# Fitting an antibody to a charged helical surface

A surface rich in aspartate, glutamate and lysine poses a chemical problem: its charges are comfortable in water, and a binder that covers them must replace the interactions it takes away. The site here, on a helix-turn-helix domain-containing protein from Morganellaceae, mixed such residues with small nonpolar patches. The binder was an antibody Fv.

Target sequence: MSVTPLGRLLRNIRKSTHELLKDMASALDISVAQLSAIELGKRGMSPDVAEKLLAAYDVPVNREQLSILIDSSQQVYKEDFKDATEKQRDAFVLFARKYKELPETELNTILEKLQK

Starting VH and VL sequences: VH: EVQLVESGGGLVQPGGSLRLSCAASGLILRDNFMRWVRQAPGKGLEWVSLILSEGSIYYADSVKGRFIISRHNSKNILYLQMNSLRAEDTAVYFCARVEQLLVIDVWGQGTAVTVSA VL: DIQLTQSPSFLSASVGDRVTITCRASQGIVRRLAWYQQKPGRAPKLLIYAASTLYSGVPSRFSGSGSGTVFTLTISSLQPEDFATYYCQQNYNLAGTFGQGTKLEIK

Co-folded model of the target and the binder:
């Protein structure tokens, strides 16, 4: 199991601060085992740990970017369709089934539209 | 400008209770980490409690089980409920904002609590 | 728990002097140390964080150094407004423990 995008962020922060895994675990008030599991995508980063990270470190992403990074570092993403329209549900499901087939250029276009 | 204003201090007997308030302006409490820190007369600074933006709470061992930190997000007021007070709880109590790197960048002026018979 | 011990506890000095205050941690805390200044009857003020970074608006005569377990605060040329009590605080964990303080008085 390889280090996730979130895990690379955390390791880069530790490199820039000259800290060990145990130092970051202490700052986040979690065990070393839990921090290691988060980095490998075996465990999600809870909202309280994300807030501790933002408070304890000069993190090079904002809160929204961190939230996206946390979700995209998991193997599984679940969407609750509560209050979604039929068109919204159809668009989501279609994208979820097709996104691995899209060329990089089309993915970039979609990301630009969603991020404006 | 961020300002923190403590109130509710006073004289109380051992075993009594008191609630301190900290009115915040220029910041939103639910978006910030907040602390209570105290200072006994002629003594140094001692941490009391911490509340995270998402609501997790931590206490110093000396007050755990007796003190309760809380906040009212719509009023933007932080509270410290102090129960079973002891003489050693006599101190000035400061409300404080915790910023990046867990430093305290904003302090209130404090409110004095005296616990004596 | 992380204990911080400041030395000296009390210091008498003259305007213009160079003074140094030491904070020793009971365990390694990397560079996660802050320094505060407190005048009598007043709230503390942040001077330095991350061991050596000067907080905005703090005069350049203040400097900090150290890592691991030993840290220093230096005032290069003492001014009348610098007579105060100085505290170190560890920011390594959520407890945020303080040193016992160093009182700096006019000689």
């Amino acid at each position: 199991m390889s280090v996730t995008p979130l895990g690379r962020l955390l390791r880069n922060i530790r490199k820039s601060t000259h800290e060990l895994l145990k130092d970051m675990a202490s700052a986040l008030d979690i065990s070393v085992a839990q921090l290691s599991a988060i980095e490998l995508g075996k465990r999600g980063m809870s909202p309280d740990v994300a807030e501790k990270l933002l408070a304890a470190y000069d993190v090079p992403v904002n809160r929204e970017q961190l939230s996206i990074l946390i979700d995209s570092s998991q193997q599984v993403y679940k969407e609750d369709f509560k209050d979604a329209t039929e068109k919204q549900r159809d668009a989501f499901v279609l994208f979820a089934r097709k996104y691995k087939e899209l060329p990089e250029t089309e993915l970039n276009t979609i990301l630009e539209k969603l991020q404006k | 400008e961020v300002q923190l204003v403590e109130s509710g201090g006073g004289l109380v007997q051992p075993g009594g209770s008191l609630r301190l308030s900290c009115a915040a302006s220029g910041l939103i409490l639910r978006d910030n980490f907040m602390r209570w820190v105290r200072q006994a007369p002629g003594k140094g600074l001692e941490w009391v409690s911490l509340i995270l933006s998402e609501g997790s709470i931590y206490y110093a061992d000396s007050v755990k089980g007796r003190f309760i930190i809380s906040r009212h997000n719509s009023k933007n007021i932080l509270y410290l409920q102090m129960n079973s007070l002891r003489a050693e709880d006599t101190a000035v109590y400061f409300c404080a904002r915790v910023e990046q790197l867990l430093v305290i960048d904003v302090w209130g002026q404090g409110t004095a609590v005296t616990v004596s018979a | 728990d992380i204990q911080l011990t400041q030395s000296p506890s009390f210091l008498s000095a003259s305007v213009g002097d160079r003074v140094t205050i030491t904070c020793r941690a009971s365990q390694g805390i990397v560079r996660r140390l802050a320094w505060y200044q407190q005048k009598p009857g007043r709230a503390p003020k942040l001077l330095i964080y991350a061991a050596s970074t000067l907080y905005s608006g703090v005069p350049s005569r203040f400097s900090g150094s150290g890592s691991g377990t030993v840290f220093t605060l230096t005032i290069s040329s003492l001014q009348p407004e610098d007579f105060a009590t100085y505290y170190c605080q560890q920011n390594y964990n959520l407890a945020g423990t303080f040193g016992q303080g160093t009182k700096l008085e006019i000689k």

All structures and outcomes came from computation, and none from experiment. Numbering is sequential along each chain and follows no antibody scheme.

In the starting model, the backbones of VH L101 and L102 in CDR-H3 hydrogen-bonded to the backbone of target A55. CDR-H1 and CDR-H2 lay against the helix bearing target D48, E51 and K52, while VL reached target E19, D23, S26 and D29. This design was the first running best.

## 1. VH F33Y, E54Q and Y58F with VL Y92N

Together, these four mutations were a large predicted regression from the running best. VH Y58 had hydrogen-bonded to target D29 and K52, and VL Y92 to target D23, while VH F33 and E54 had rested against target E51 and its neighbours. The variant could not be placed reliably. Losing tyrosine contacts may have outweighed any relief of repulsion between VH E54 and target D48, but no mutation could be blamed individually.

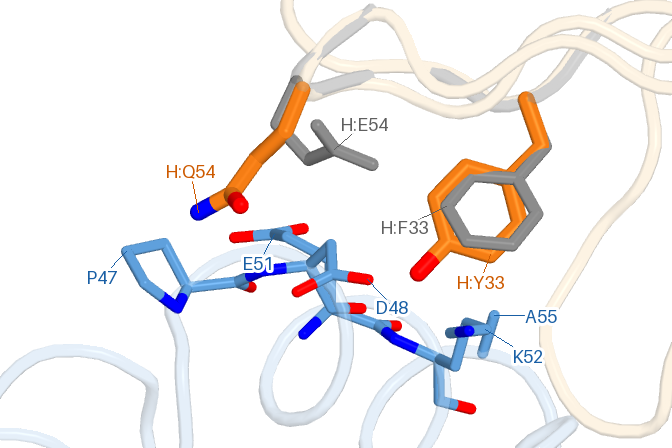
VH F33Y and E54Q are overlaid on the earlier pose, old side chains gray and new ones orange, with target D48, E51, K52 and A55 in blue. Dashes in these pictures mark polar contacts in a single prediction; the description keeps to bonds found in a majority of the models.

## 2. VH F33H

VH F33H was predicted to make the binder neither tighter nor looser. Phenylalanine had packed against target E51, K52 and A55, and histidine retained E51 and A55. A smaller, more polar ring apparently served about as well. The mutation was not kept.

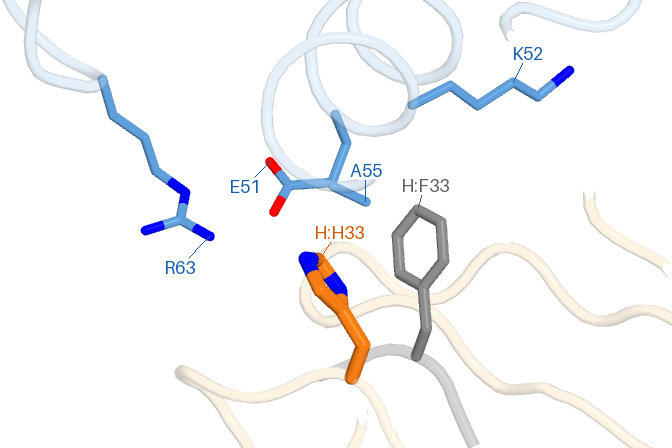
VH F33H is shown with target E51, K52, A55 and R63.

## 3. VL V30D

Against the running best, VL V30D ranked far lower for predicted binding. This CDR-L1 valine had leaned on target E19, and the variant had no dependable pose. Aspartate probably set one negative charge against another.

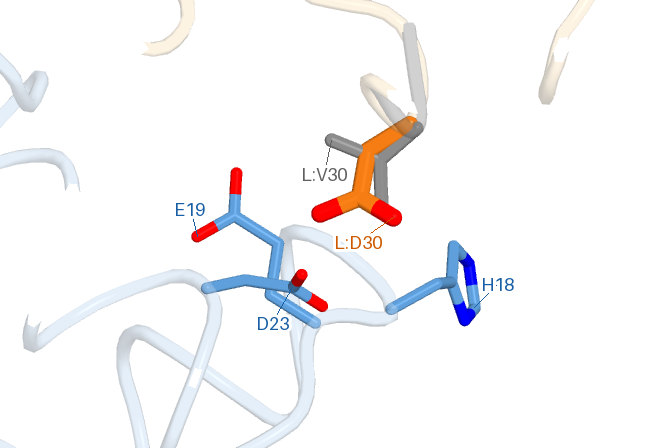
VL V30D is overlaid on the earlier pose beside target H18, E19 and D23.

## 4. VL L94R

Consider VL L94R, which sharply lowered the predicted affinity. The CDR-L3 leucine had packed against target D29 and K52. Arginine might in principle pair with the aspartate, but no convincing complex emerged. Its long, charged side chain may have been hard to accommodate beside the lysine.

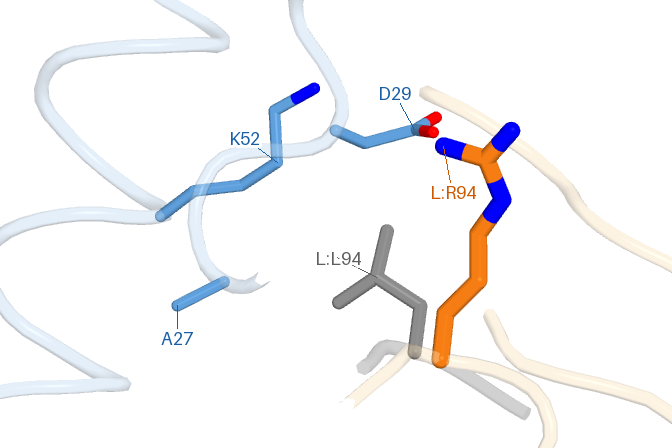
VL L94R is overlaid on the earlier pose with target A27, D29 and K52.

## 5. VH E99Y

VH E99Y was a predicted regression from the running best. Both glutamate and tyrosine only grazed target A55, so the contacts did not explain the loss. The bulky ring may have disturbed the shape of CDR-H3.

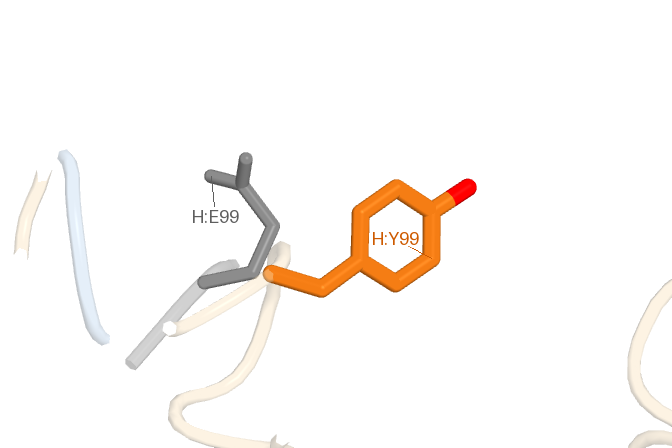
VH E99Y is shown with no target residue near enough to draw.

## 6. VH S53Y

VH S53Y left the expected binding strength about where it was. This CDR-H2 position exchanged a hydrogen bond to target E51 for packing against target R63. Meanwhile VH F33 reached target L54, and VH E54 gained a backbone hydrogen bond with target E51. Gains and losses seemed to cancel, and serine stayed.

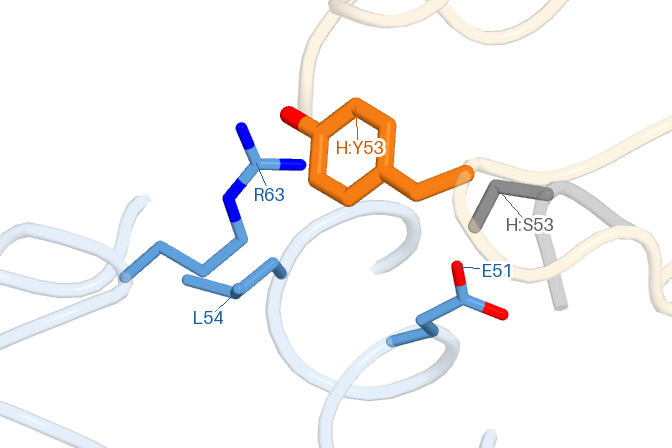
VH S53Y is shown with target E51, L54 and R63.

## 7. VL Y92R

Compared with the running best, VL Y92R ranked far lower for computed binding. The CDR-L3 tyrosine had hydrogen-bonded to target D23 and lain against target D23 and S26. Arginine yielded no trustworthy pose despite the nearby acid, suggesting that an opposite charge could not replace the fit of the ring and its hydroxyl.

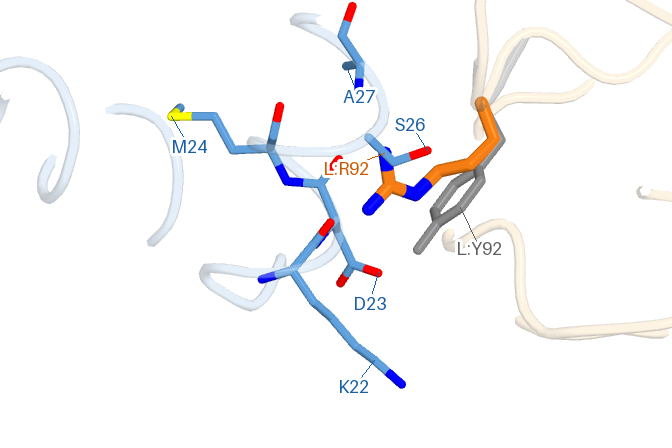
VL Y92R is overlaid on the earlier pose near target K22, D23, S26 and A27.

## 8. VH Q100V

With VH Q100V, the predicted affinity was essentially unchanged. Glutamine had packed against target D58, whereas valine only brushed target L54, A55 and Y57. VH F33 gained packing with target L54, perhaps in compensation. The starting design remained the running best.

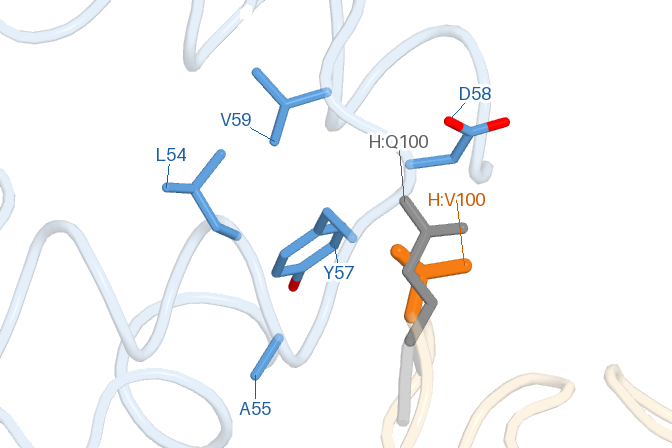
VH Q100V is shown with target L54, A55, Y57 and D58.

## 9. VH S53I, S56T and L102D with VL Y92L

This combination was a large step back in the predictions, and its pose was uncertain. It removed the hydroxyls through which VH S53 and VL Y92 had bonded to target E51 and D23. It also put a charge where VH L102 had covered target A55 and A56, while VH S56 had scarcely met target D48. Burying a carboxylate against alanines is usually costly, but that effect was not isolated.

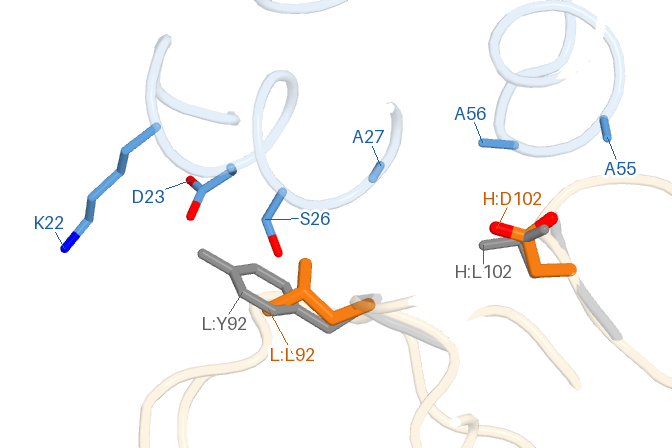
VL Y92L and VH L102D are overlaid on the earlier pose with target D23, S26, A55 and A56.

## 10. VH G55S

VH G55S was predicted to make a much tighter binder and became the running best. The CDR-H2 glycine had made no consistent contact, and serine only skimmed target D48. The larger changes lay nearby: VH S56 gained a hydrogen bond to target D48, VH F33 packed against target L54, and VH L52 against target A55, although VH S53 lost its bond to target E51. Serine allows fewer backbone conformations than glycine, so it may have settled the loop in a way that helped its neighbours.

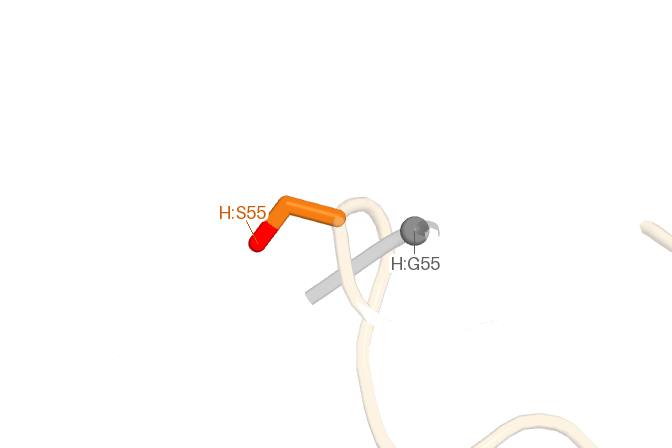
VH G55S is shown with no target residue within drawing range.

## 11. VH F33K, L52E and L102N with VL R32M

Benchmarked against the new running best, this variant ranked far lower for predicted binding. All three VH residues had been nonpolar partners of target A55. VL R32 had formed a salt bridge with target E19, bonded to the backbone of target A56 and packed against target Y57. No reliable pose remained, plausibly because both nonpolar packing and a charge pair were disrupted.

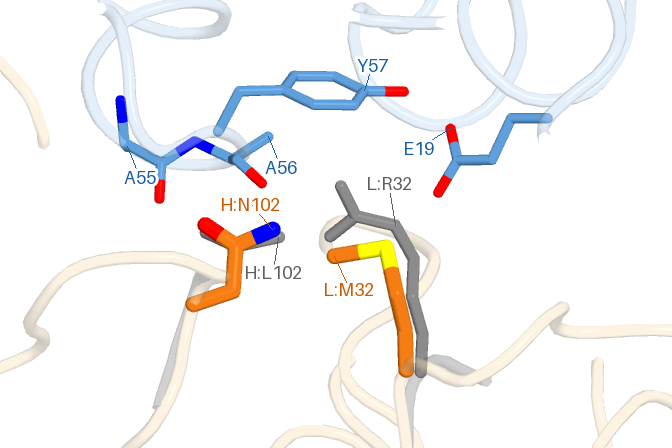
VL R32M and VH L102N are overlaid on the earlier pose with target E19, A55, A56 and Y57.

## 12. VL L94F

Consider VL L94F, which neither raised nor lowered the modelled affinity appreciably. Leucine by now packed only against target K52, and phenylalanine added target A27 and D29. VH Y58 moved a hydrogen bond from target D48 to D29, VH S55 bonded to target D48, and VH L52 lost its packing with target E51. The broader contact brought no evident advantage, so leucine stayed.

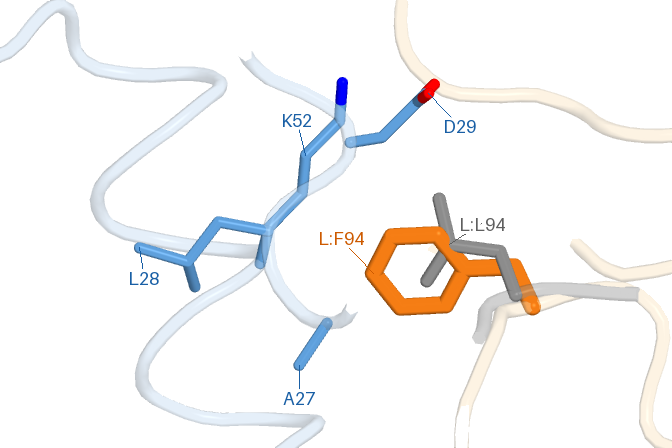
VL L94F is shown with target A27, L28, D29 and K52.

## 13. VH F33W, S55R and L102D with VL R32Y

These mutations amounted to a severe predicted regression, with no well-defined complex. They enlarged the VH F33 ring beside target L54 and A55, replaced the small VH S55 near target D48, and removed the VL R32 salt bridge to target E19. VH L102D again brought charge to the target's alanine patch. Any of these could have contributed.

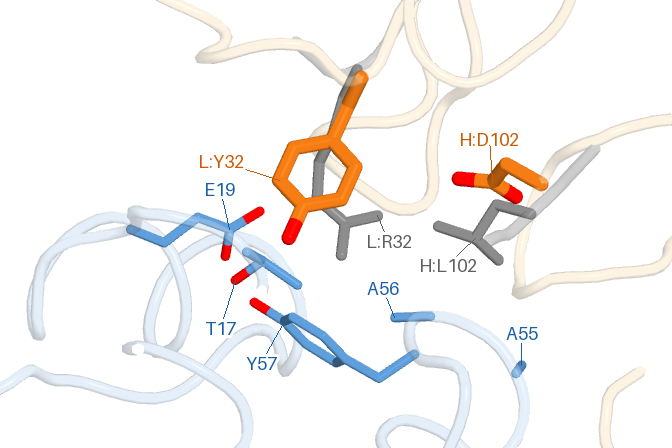
VL R32Y and VH L102D are overlaid on the earlier pose with target E19, A55, A56 and Y57.

## 14. VH Y58I and Q100R with VL R32H and L94D

This set was predicted to make a much looser binder, and the pose shifted. VH I58 lost the tyrosine's hydrogen bonds to target D48 and K52, while VH R100 packed against target D58 as glutamine had. VL H32 met target E19 through a hydrogen bond and packing in place of a salt bridge. VL D94 gained a salt bridge with target K52, which apparently could not offset the other changes.

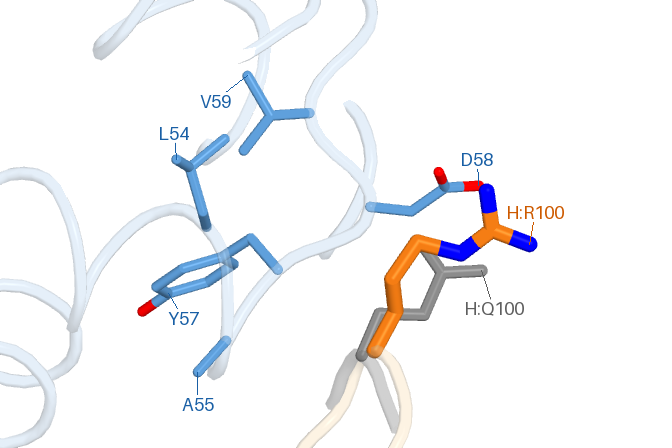
VH Q100R is shown with target L54, A55, Y57 and D58.

## 15. VH Y58H

VH Y58H ranked higher for predicted binding than the running best and was carried forward with VH G55S. Tyrosine had hydrogen-bonded to target D48 and K52, yet histidine touched them only lightly. VH S56 gained packing against target D48. The smaller ring may have let CDR-H2 sit more comfortably, though the contacts explained the gain poorly.

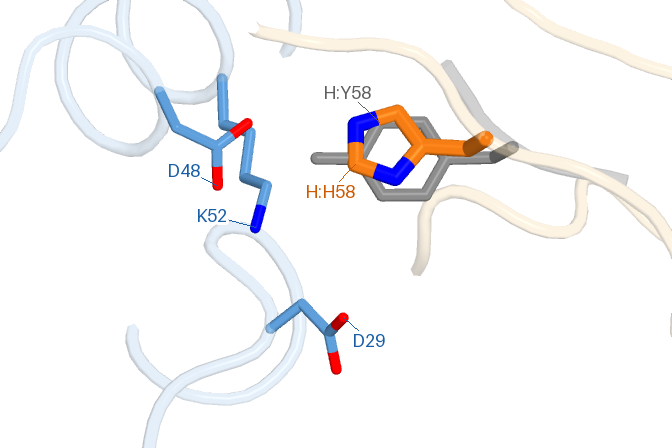
VH Y58H is shown with target D29, D48 and K52.

## 16. VH E99R and L101G with VL N93T and L94I

Taken together, these mutations raised the predicted affinity and gave a new running best. VH R99, like glutamate, only grazed target A55. VH G101 gave up packing against target Y57 but kept the backbone hydrogen bond to target A55. VL T93 packed against target S26, which asparagine had hardly reached, and VL I94 remained against target K52. VH H58 also gained a hydrogen bond to target D48. A more positive CDR-H3 may have suited this acidic site, but the credit could not be divided among the mutations.

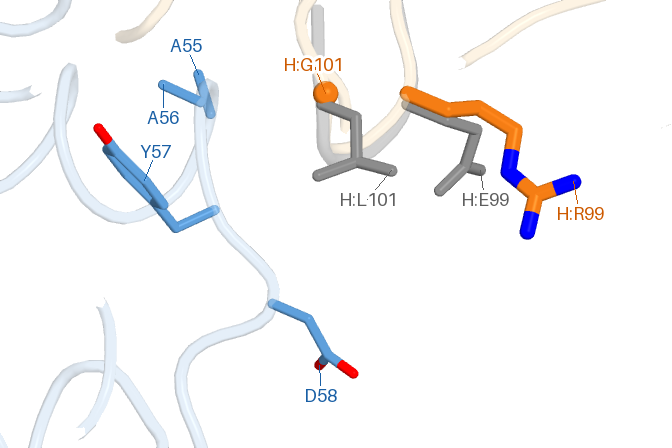
VH L101G and E99R are shown with target A55, A56, Y57 and D58.

## What the target asked of a binder

Design 16 was the best overall, with predicted binding far better than at the start. It carried VH G55S, Y58H, E99R and L101G, and VL N93T and L94I.

Final sequences: VH: EVQLVESGGGLVQPGGSLRLSCAASGLILRDNFMRWVRQAPGKGLEWVSLILSESSIHYADSVKGRFIISRHNSKNILYLQMNSLRAEDTAVYFCARVRQGLVIDVWGQGTAVTVSA VL: DIQLTQSPSFLSASVGDRVTITCRASQGIVRRLAWYQQKPGRAPKLLIYAASTLYSGVPSRFSGSGSGTVFTLTISSLQPEDFATYYCQQNYTIAGTFGQGTKLEIK

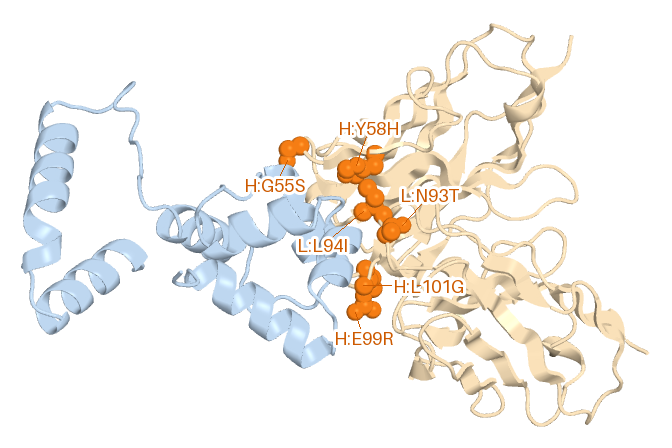
The final complex shows the target in pale blue, the binder in pale orange, and side chains changed from the start as orange spheres.

The predictions favored nonpolar cover around target A55, supplied by VH F33, L52 and L102, though histidine was tolerated at VH 33. Backbone hydrogen bonds from VH 101 and 102 completed this centre, and the one from VH 101 needed no side chain. Around it, the favored designs kept VL V30 and R32 at target E19, VL Y92 at target D23 and S26, and a nonpolar residue at VL 94 against target K52. The clearest individual gains came from serine at VH 55 and histidine at VH 58, with VH S56 hydrogen-bonding to target D48.

The predictions disfavored aspartate at VL 30, arginine at VL 92 or 94, and tyrosine at VH 99. Polar replacements for VH L102 and the loss of VL R32 also fared poorly, although they were tested only in combinations. Even on this acidic surface, the models favored preserving packing and hydrogen bonds over simply placing a positive charge beside an acid.